Interviewer: What chemical problem does this site on the UspA domain-containing protein from Chloroflexota pose?

Designer: A binder must satisfy the backbone of an exposed strand while covering greasy side chains bordered by charges. All structures and binding effects discussed here are computed, and none is measured.

Interviewer: The target sequence is: MQAKKVLVPVHGDECDAKALQVACDMTRKEKGKVYVLYVIEVERAYPLDANVSSGNQMAERVLKQMENLGKEYKGHVEAEIIQARDEGPAVVYEAMERNVDAIVVGIPFQRRYGSFSLGRTVPHILKNAPCPVVLWRQGMEVTSSGCNG

The starting minibinder is: MTKLEKIDKEISEIANLIAEKIKGKLKIKKIEKKMSYIDGYIRLETYINFEDGSQINVPRLITEEEAKQ

Predicted starting complex, target first:
């Protein structure tokens, strides 16, 4: 696989940096692009274009961090904020519009994980994505336990 | 070659490519494959397990009908 365009949905959590690093590693040899996407989910009780000032402030901080990390990882990062009803469909749409070669998604470490704890986003992306999907899960058990096994 | 076998090969190639690009940064503990059935789909997965407990997964969903093609 020659990865020239990779999409990375980010959430402001501990997985964002690692997911970005994987995407930058995948695209670096081809001098490709990493598209970073922050989706602000708007509840159906509000218009889709509702002003979500606190959400926008967080998204801007996250994307600035990702752009800075992109420079550190020697990747070409392009960052975008969008509002949508659901993240999964929004990510799939962006993957199609930009004709990306892969989607890299970070999954937070969570002891109660499963299809329920991952929400609807990852299952929707897996079912509908027009391209390969790569999941990154950060390991916390090795560092936190230090156990003798 | 069935579509199932073709897809399994494709996800293995993607996983190996990622493993090659990452190997100098994280030490690989184990690469493993899994197949499971979910709501009328077959889920094929290739996992790269790293020594620090982190993991990369390259999953793919296909229908049982597609798997037989």
């Amino acid at each position: 696989m020659q990865a020239k365009k990779v999409l990375v949905p980010v959430h402001g959590d501990e997985c964002d940096a690692k997911a970005l690093q994987v995407a930058c590693d995948m695209t670096r040899k081809e001098k490709g692009k990493v598209y970073v996407l922050y989706v602000i989910e708007v509840e159906r009780a509000y218009p889709l274009d509702a002003n979500v000032s606190s959400g926008n402030q967080m998204a801007e901080r996250v994307l600035k961090q990702m752009e800075n990390l992109g420079k550190e990882y020697k990747g070409h990062v392009e960052a975008e904020i969008i509002q949508a009803r659901d993240e999964g469909p929004a990510v799939v749409y962006e993957a199609m519009e930009r004709n990306v070669d892969a989607i890299v998604v970070g999954i937070p470490f969570q002891r109660r994980y499963g299809s329920f704890s991952l929400g609807r986003t990852v299952p929707h992306i897996l079912k509908n994505a027009p391209c390969p999907v790569v999941l990154w899960r950060q390991g916390m058990e090795v560092t936190s336990s230090g156990c003798n096994g | 070659m069935t579509k199932l076998e073709k897809i399994d090969k494709e996800i293995s190639e993607i996983a190996n490519l990622i493993a090659e690009k990452i190997k100098g940064k994280l030490k690989i503990k184990k690469i493993e494959k899994k197949m499971s059935y979910i709501d009328g789909y077959i889920r094929l997965e290739t996992y790269i397990n790293f020594e620090d407990g982190s993991q990369i997964n390259v999953p793919r969903l296909i229908t049982e009908e597609e798997a037989k093609q």

How do they meet?

Designer: The binder's third strand pairs with the target's strand at Leu135 and Arg137, while its first helix lies against the target's Met1, Asp25, Met26 and Pro132.

Interviewer: What happens with E51I in a loop and Q55Y in the third strand?

Designer: Predicted binding is weaker. Binder position 51 has no steady contact either way. Tyr55 keeps glutamine's backbone hydrogen bond to the target's Arg137 and adds packing there, so the contacts don't explain the decline. The starting sequence remains the working design.

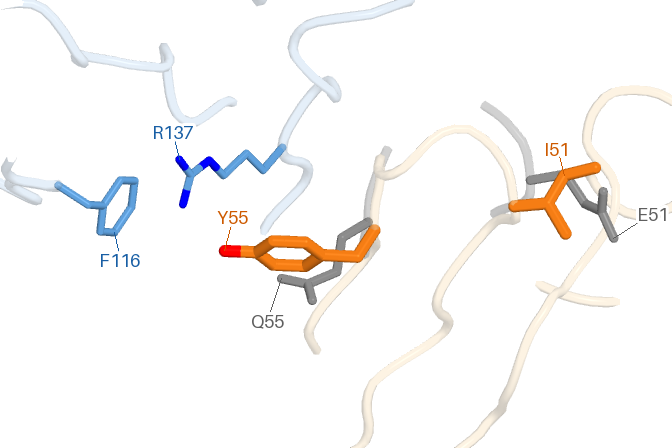
Q55Y and E51I are shown with target Phe116 and Arg137, with old side chains gray, new ones orange and target residues blue. Each close-up shows one of several predicted models, with close polar atoms joined by dashes; the text counts only contacts that most of the models share.

Interviewer: And I18L in the first helix, with N57D in the third strand?

Designer: The modelled interaction gets much stronger, and both edits enter the working design. Leu18, like isoleucine, rests on the target's Met26 and Val134. Asp57 keeps asparagine's backbone bond to target Leu135, now packs against it, and forms a salt bridge with target Arg137. That charge pairing is a plausible cause, though neither edit appears alone.

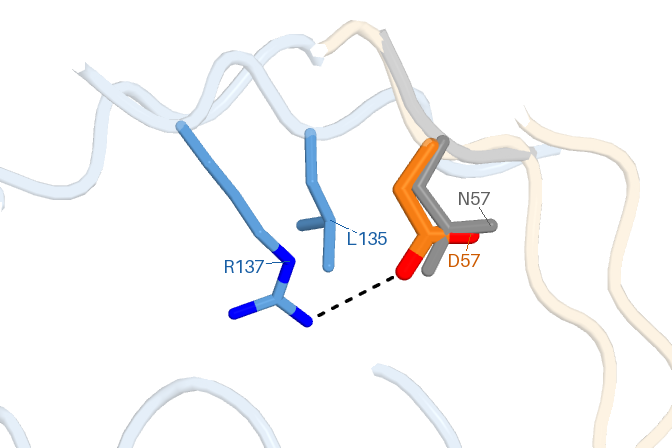
N57D is shown with target Leu135 and Arg137.

Interviewer: What about P59A, further along that strand?

Designer: This mutant is a better predicted binder, so Ala59 is carried forward. Proline's packing on the target's Leu126 and Leu135 gives way to a backbone hydrogen bond with target Val133, and binder Val58 settles against target Val134. Proline lacks an amide hydrogen, so replacing it probably lets the strand pairing extend.

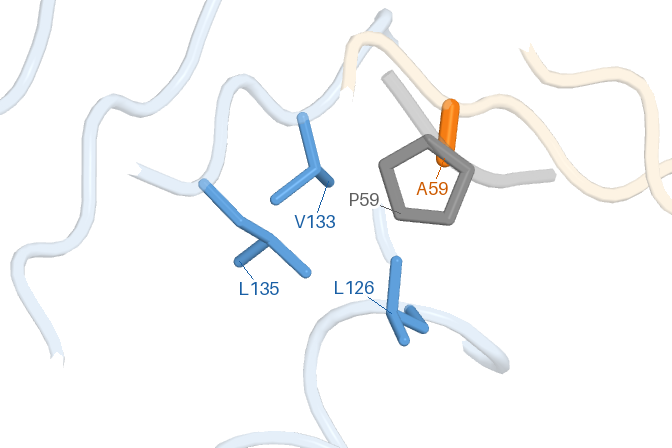
P59A is shown with target Leu126, Val133 and Leu135.

Interviewer: How does R60W, next door, fare?

Designer: Predicted binding is essentially unchanged, and the working design keeps arginine. Both residues lie against the target's Cys131 and Pro132. Tryptophan trades a hydrogen bond to the target's Pro130 backbone for packing on that residue, apparently an even exchange.

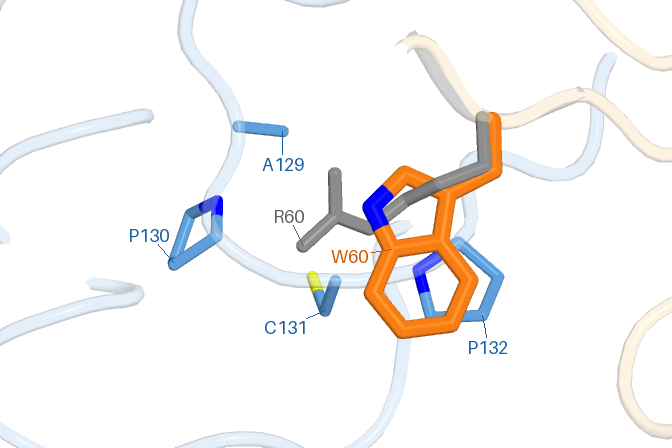
R60W is shown with target Ala129, Pro130, Cys131 and Pro132.

Interviewer: Suppose R60W comes with E10K in the first helix.

Designer: The modelled interaction stays about level, so neither is kept. Lys10 retains glutamate's contact with target Pro132 and reaches target Met1. Trp60 makes the same trade as before, while binder Leu61 slips off target Leu126.

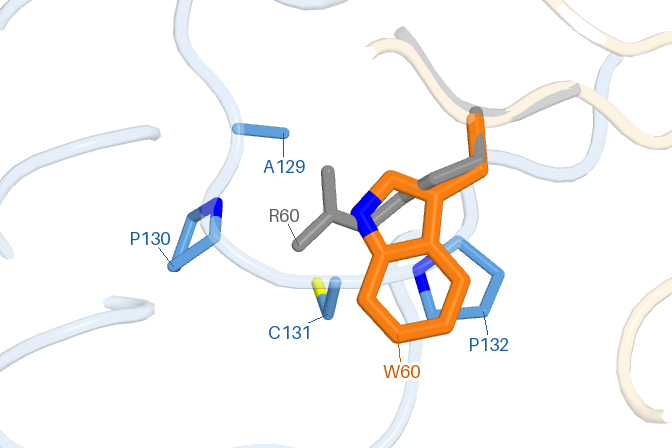
R60W is shown beside target residues Ala129 through Pro132.

Interviewer: What do Q55N and R60Y do together?

Designer: They make a poorer predicted binder and are dropped. Asn55 preserves glutamine's contacts with target Arg137, and Tyr60 keeps the bond to the target's Pro130 backbone while adding packing. Binder Tyr41 loses touch with target Lys127, which may matter, but neither edited position shows an obvious defect.

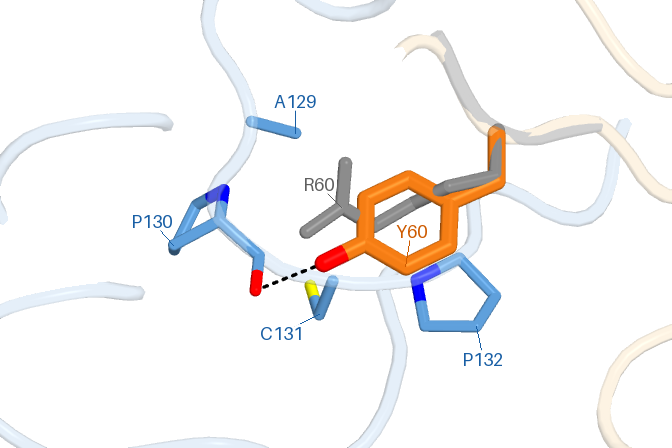
R60Y is shown with target Ala129, Pro130, Cys131 and Pro132.

Interviewer: And Y41W in the second strand, alongside R60W?

Designer: Predicted binding hardly moves, leaving the working design as it is. Trp41 only grazes target Lys127, where tyrosine was packed. Trp60 stays on target Cys131 and Pro132 without arginine's hydrogen bond. The larger rings seem to buy no extra grip here.

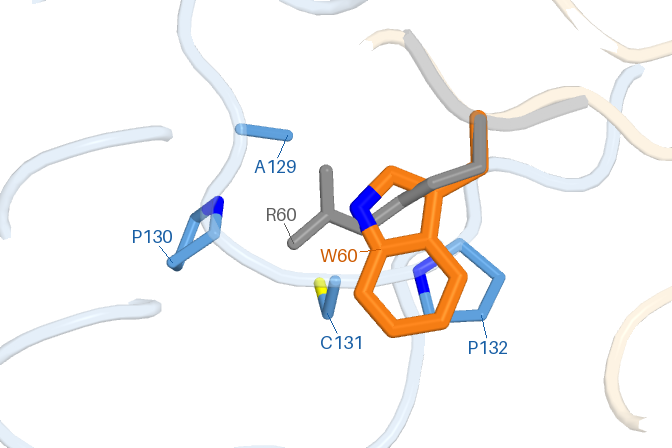
R60W is shown near target Ala129, Pro130, Cys131 and Pro132.

Interviewer: What follows from D52E in the loop and Q55E in the third strand?

Designer: The mutant is expected to be a weaker binder and is set aside. Either acid at binder position 52 merely brushes the target around Gly139. Glu55 replaces a hydrogen bond to target Arg137 with a salt bridge. Binder Asp57 already pairs with that arginine, so another acid may add little while crowding negative charges together.

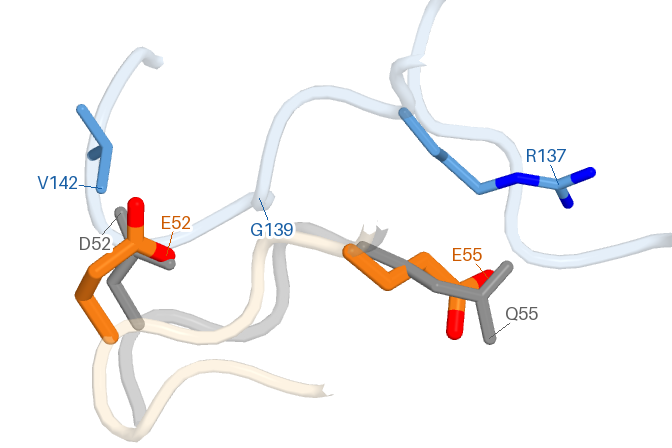
Q55E and D52E are shown with target Arg137, Gly139 and Val142.

Interviewer: How about E10H and K21D, both in the first helix?

Designer: The modelled interaction gets weaker, so neither stays. His10 touches target Pro132 as glutamate does. Asp21 removes lysine's like-charge approach to target Arg28 but still sits against target Asp25. One repulsion may have been swapped for a worse one, though the histidine could also contribute.

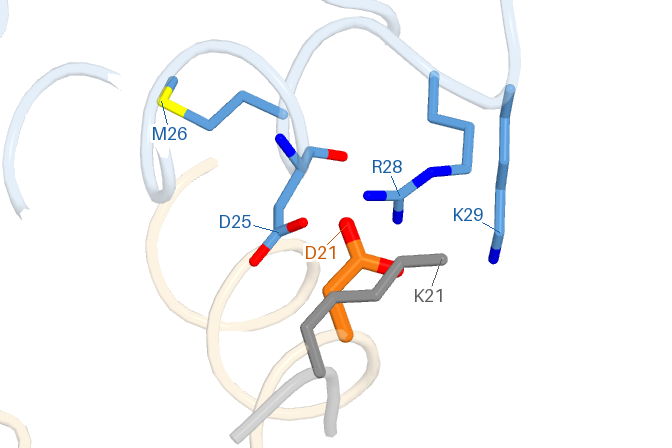
K21D is shown with target Asp25, Met26, Arg28 and Lys29.

Interviewer: What if E10K is combined with Y41W?

Designer: Predicted binding is stronger, and both join the working design. Lys10 and Trp41 keep their predecessors' partners, target Pro132 and Lys127. The changes lie elsewhere: binder Leu18 shifts from target Val22 to Val134, binder Lys25 forms a salt bridge with target Asp25, and binder Arg60 bonds to the target's Leu126 backbone. A small reseating of the interface may be responsible. Neither edit brings a gain when paired with R60W, so neither earns sole credit.

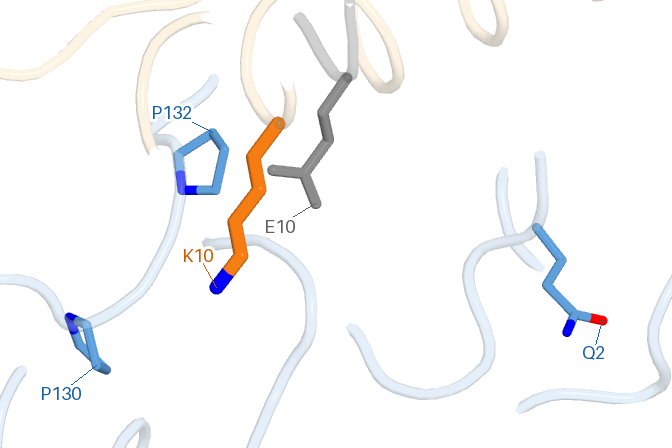
E10K is shown with target Gln2, Pro130 and Pro132.

Interviewer: On that background, what about L26K, in the loop after the first helix, with R60W?

Designer: This is a far poorer predicted binder, and it is discarded. Binder Leu26 has no steady target contact, and lysine only skims target Trp136. Arg60 now hydrogen-bonds to the backbone of target Leu126, Lys127 and Ala129. Tryptophan loses all of that, and binder Leu61 loses its backbone bond to target Leu126. Arginine may have become harder to replace, although removing leucine could also disturb the binder's fold.

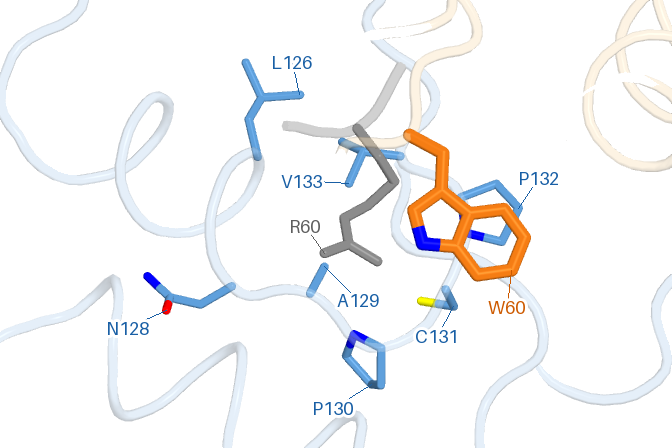
R60W is shown with target Leu126 and Asn128 through Val133.

Interviewer: And A15G in the first helix, also with R60W?

Designer: Predicted binding is much weaker, so the working design stands. Binder position 15 makes no steady contact with either residue, but glycine tends to destabilize helices. Consistent with that, binder Ile11 leaves target Pro132, and binder Ile14 and Leu17 leave target Met26. Trp60 again forfeits arginine's hydrogen bonds, so either edit could be responsible.

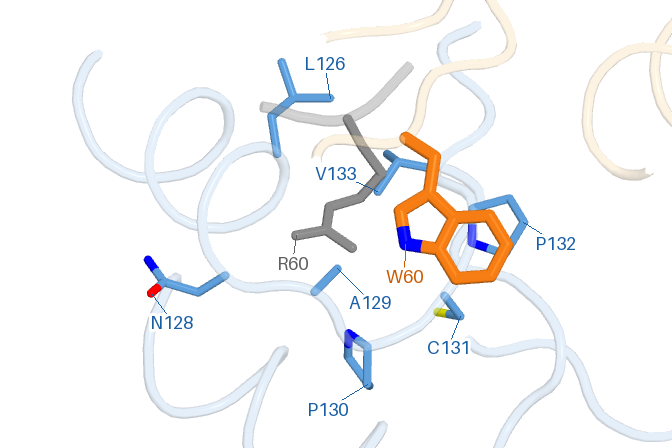
R60W is shown beside target Leu126, Asn128, Ala129, Pro130, Cys131, Pro132 and Val133.

Interviewer: What comes of K25Y at the helix's end and M35R in the first strand?

Designer: The modelled interaction is about the same, and neither is adopted. Tyr25 exchanges lysine's salt bridge with target Asp25 for a hydrogen bond, while removing a positive charge near target Arg28. Those effects may cancel. Binder position 35 has no lasting target contact before or after.

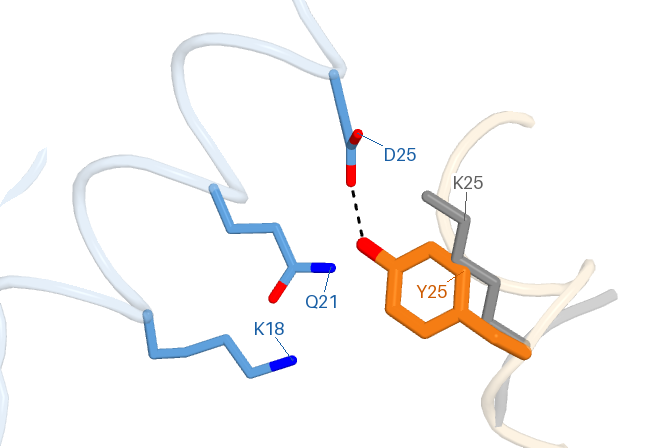
K25Y is shown with target Lys18, Gln21 and Asp25.

Interviewer: How do R43Y in the second strand and I56L in the third compare?

Designer: The mutant is expected to bind about as well as the working design, which is retained. Tyr43 removes arginine's charge from near target Arg137 and packs on target Leu126. Leu56 keeps isoleucine's contact with target Trp136 and adds target Val22. These look favorable, and the contacts leave the lack of gain unexplained.

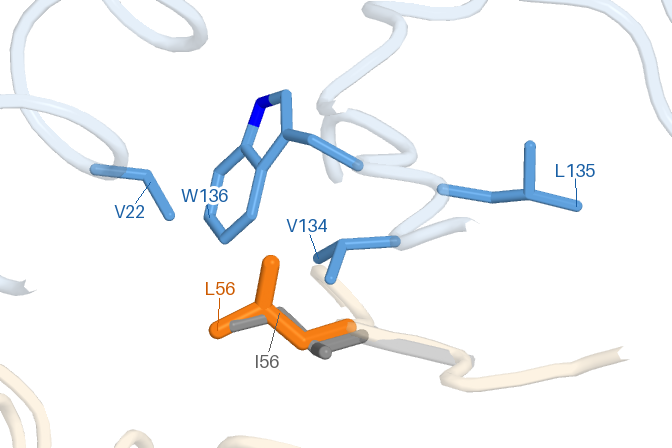
I56L is shown with target Val22, Val134, Leu135 and Trp136.

Interviewer: And R43F alone?

Designer: Predicted binding is weaker, so Arg43 stays. Phenylalanine also relieves the like-charge pairing and reaches target Leu126, but binder Arg60 loses its bonds to the backbone of target Leu126 and Ala129. This ring may disturb that neighboring network, a cost not apparent in the tyrosine mutant.

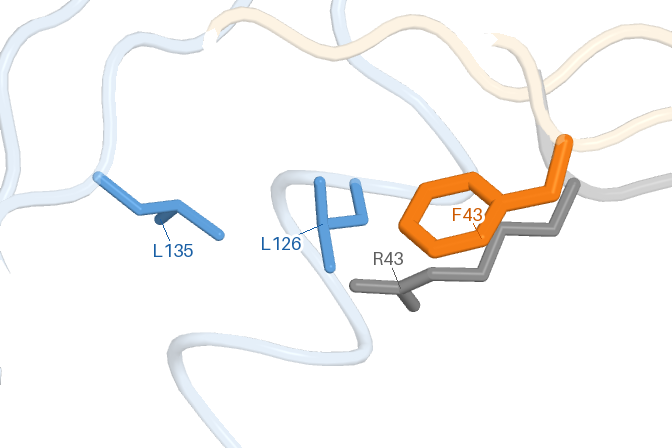
R43F is shown with target Leu126 and Leu135.

Interviewer: What about G53S and L61K, at opposite ends of the third strand?

Designer: The modelled interaction gets weaker, and both are left out. Ser53, like glycine, makes only glancing contact near target Gly139. Lys61 loses leucine's packing and backbone bond with target Leu126 and remains against target Lys127. A positive charge probably suits that greasy spot beside a lysine poorly, though the serine's share is unknown.

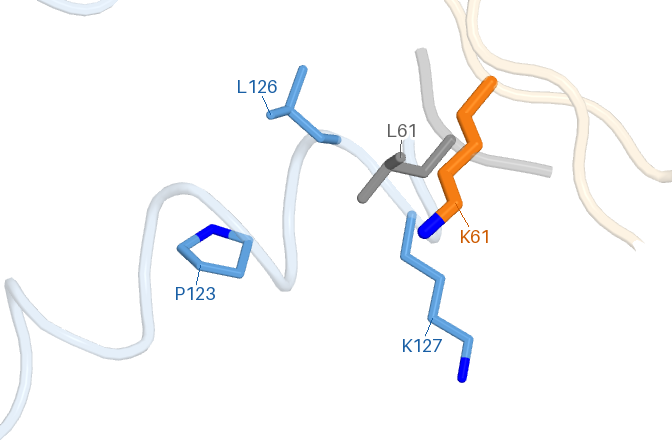
L61K is shown with target Pro123, Leu126 and Lys127.

Interviewer: Which design is best overall?

Designer: The one carrying E10K, I18L, Y41W, N57D and P59A. It is a far better predicted binder than the start, with a confidently modelled interface.

Its sequence is: MTKLEKIDKKISEIANLLAEKIKGKLKIKKIEKKMSYIDGWIRLETYINFEDGSQIDVARLITEEEAKQ

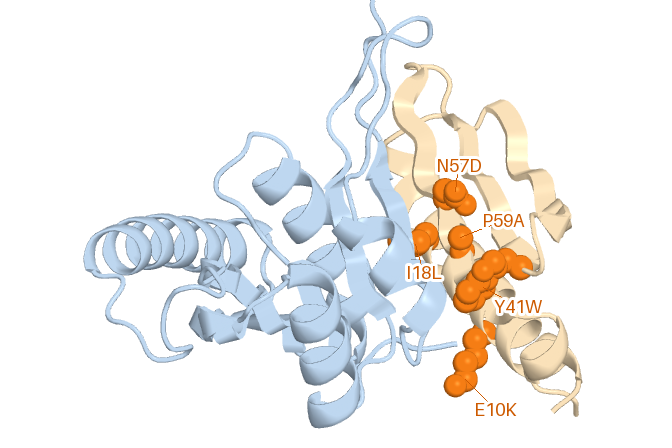
The final complex is shown with the target pale blue, the binder pale orange and side chains that differ from the start as orange spheres.

Interviewer: So what does this target want from a binder?

Designer: The predictions favor a strand whose backbone pairs with target Arg137, Leu135 and Val133 through binder positions 55, 57 and 59. They favor glutamine at 55, an acid at 57 facing target Arg137, and alanine over proline at 59. Nonpolar binder residues Ile56, Val58 and Leu61 cover target Trp136, Val134 and Leu126, while binder Arg60 hydrogen-bonds to the target backbone around Ala129.

On the binder's helix, they favor nonpolar side chains at 11, 14, 17 and 18 against the patch formed by target Met26, Pro132 and Val134, with Lys10 accompanied by Trp41 in the second strand. Phenylalanine at binder position 43 is disfavored. With less certainty, because these edits come in pairs, the predictions argue against glycine within the helix, an acid facing target Asp25, a second acid at target Arg137, lysine at binder position 26 or 61, and replacing Arg60 once its wider hydrogen-bond network has formed.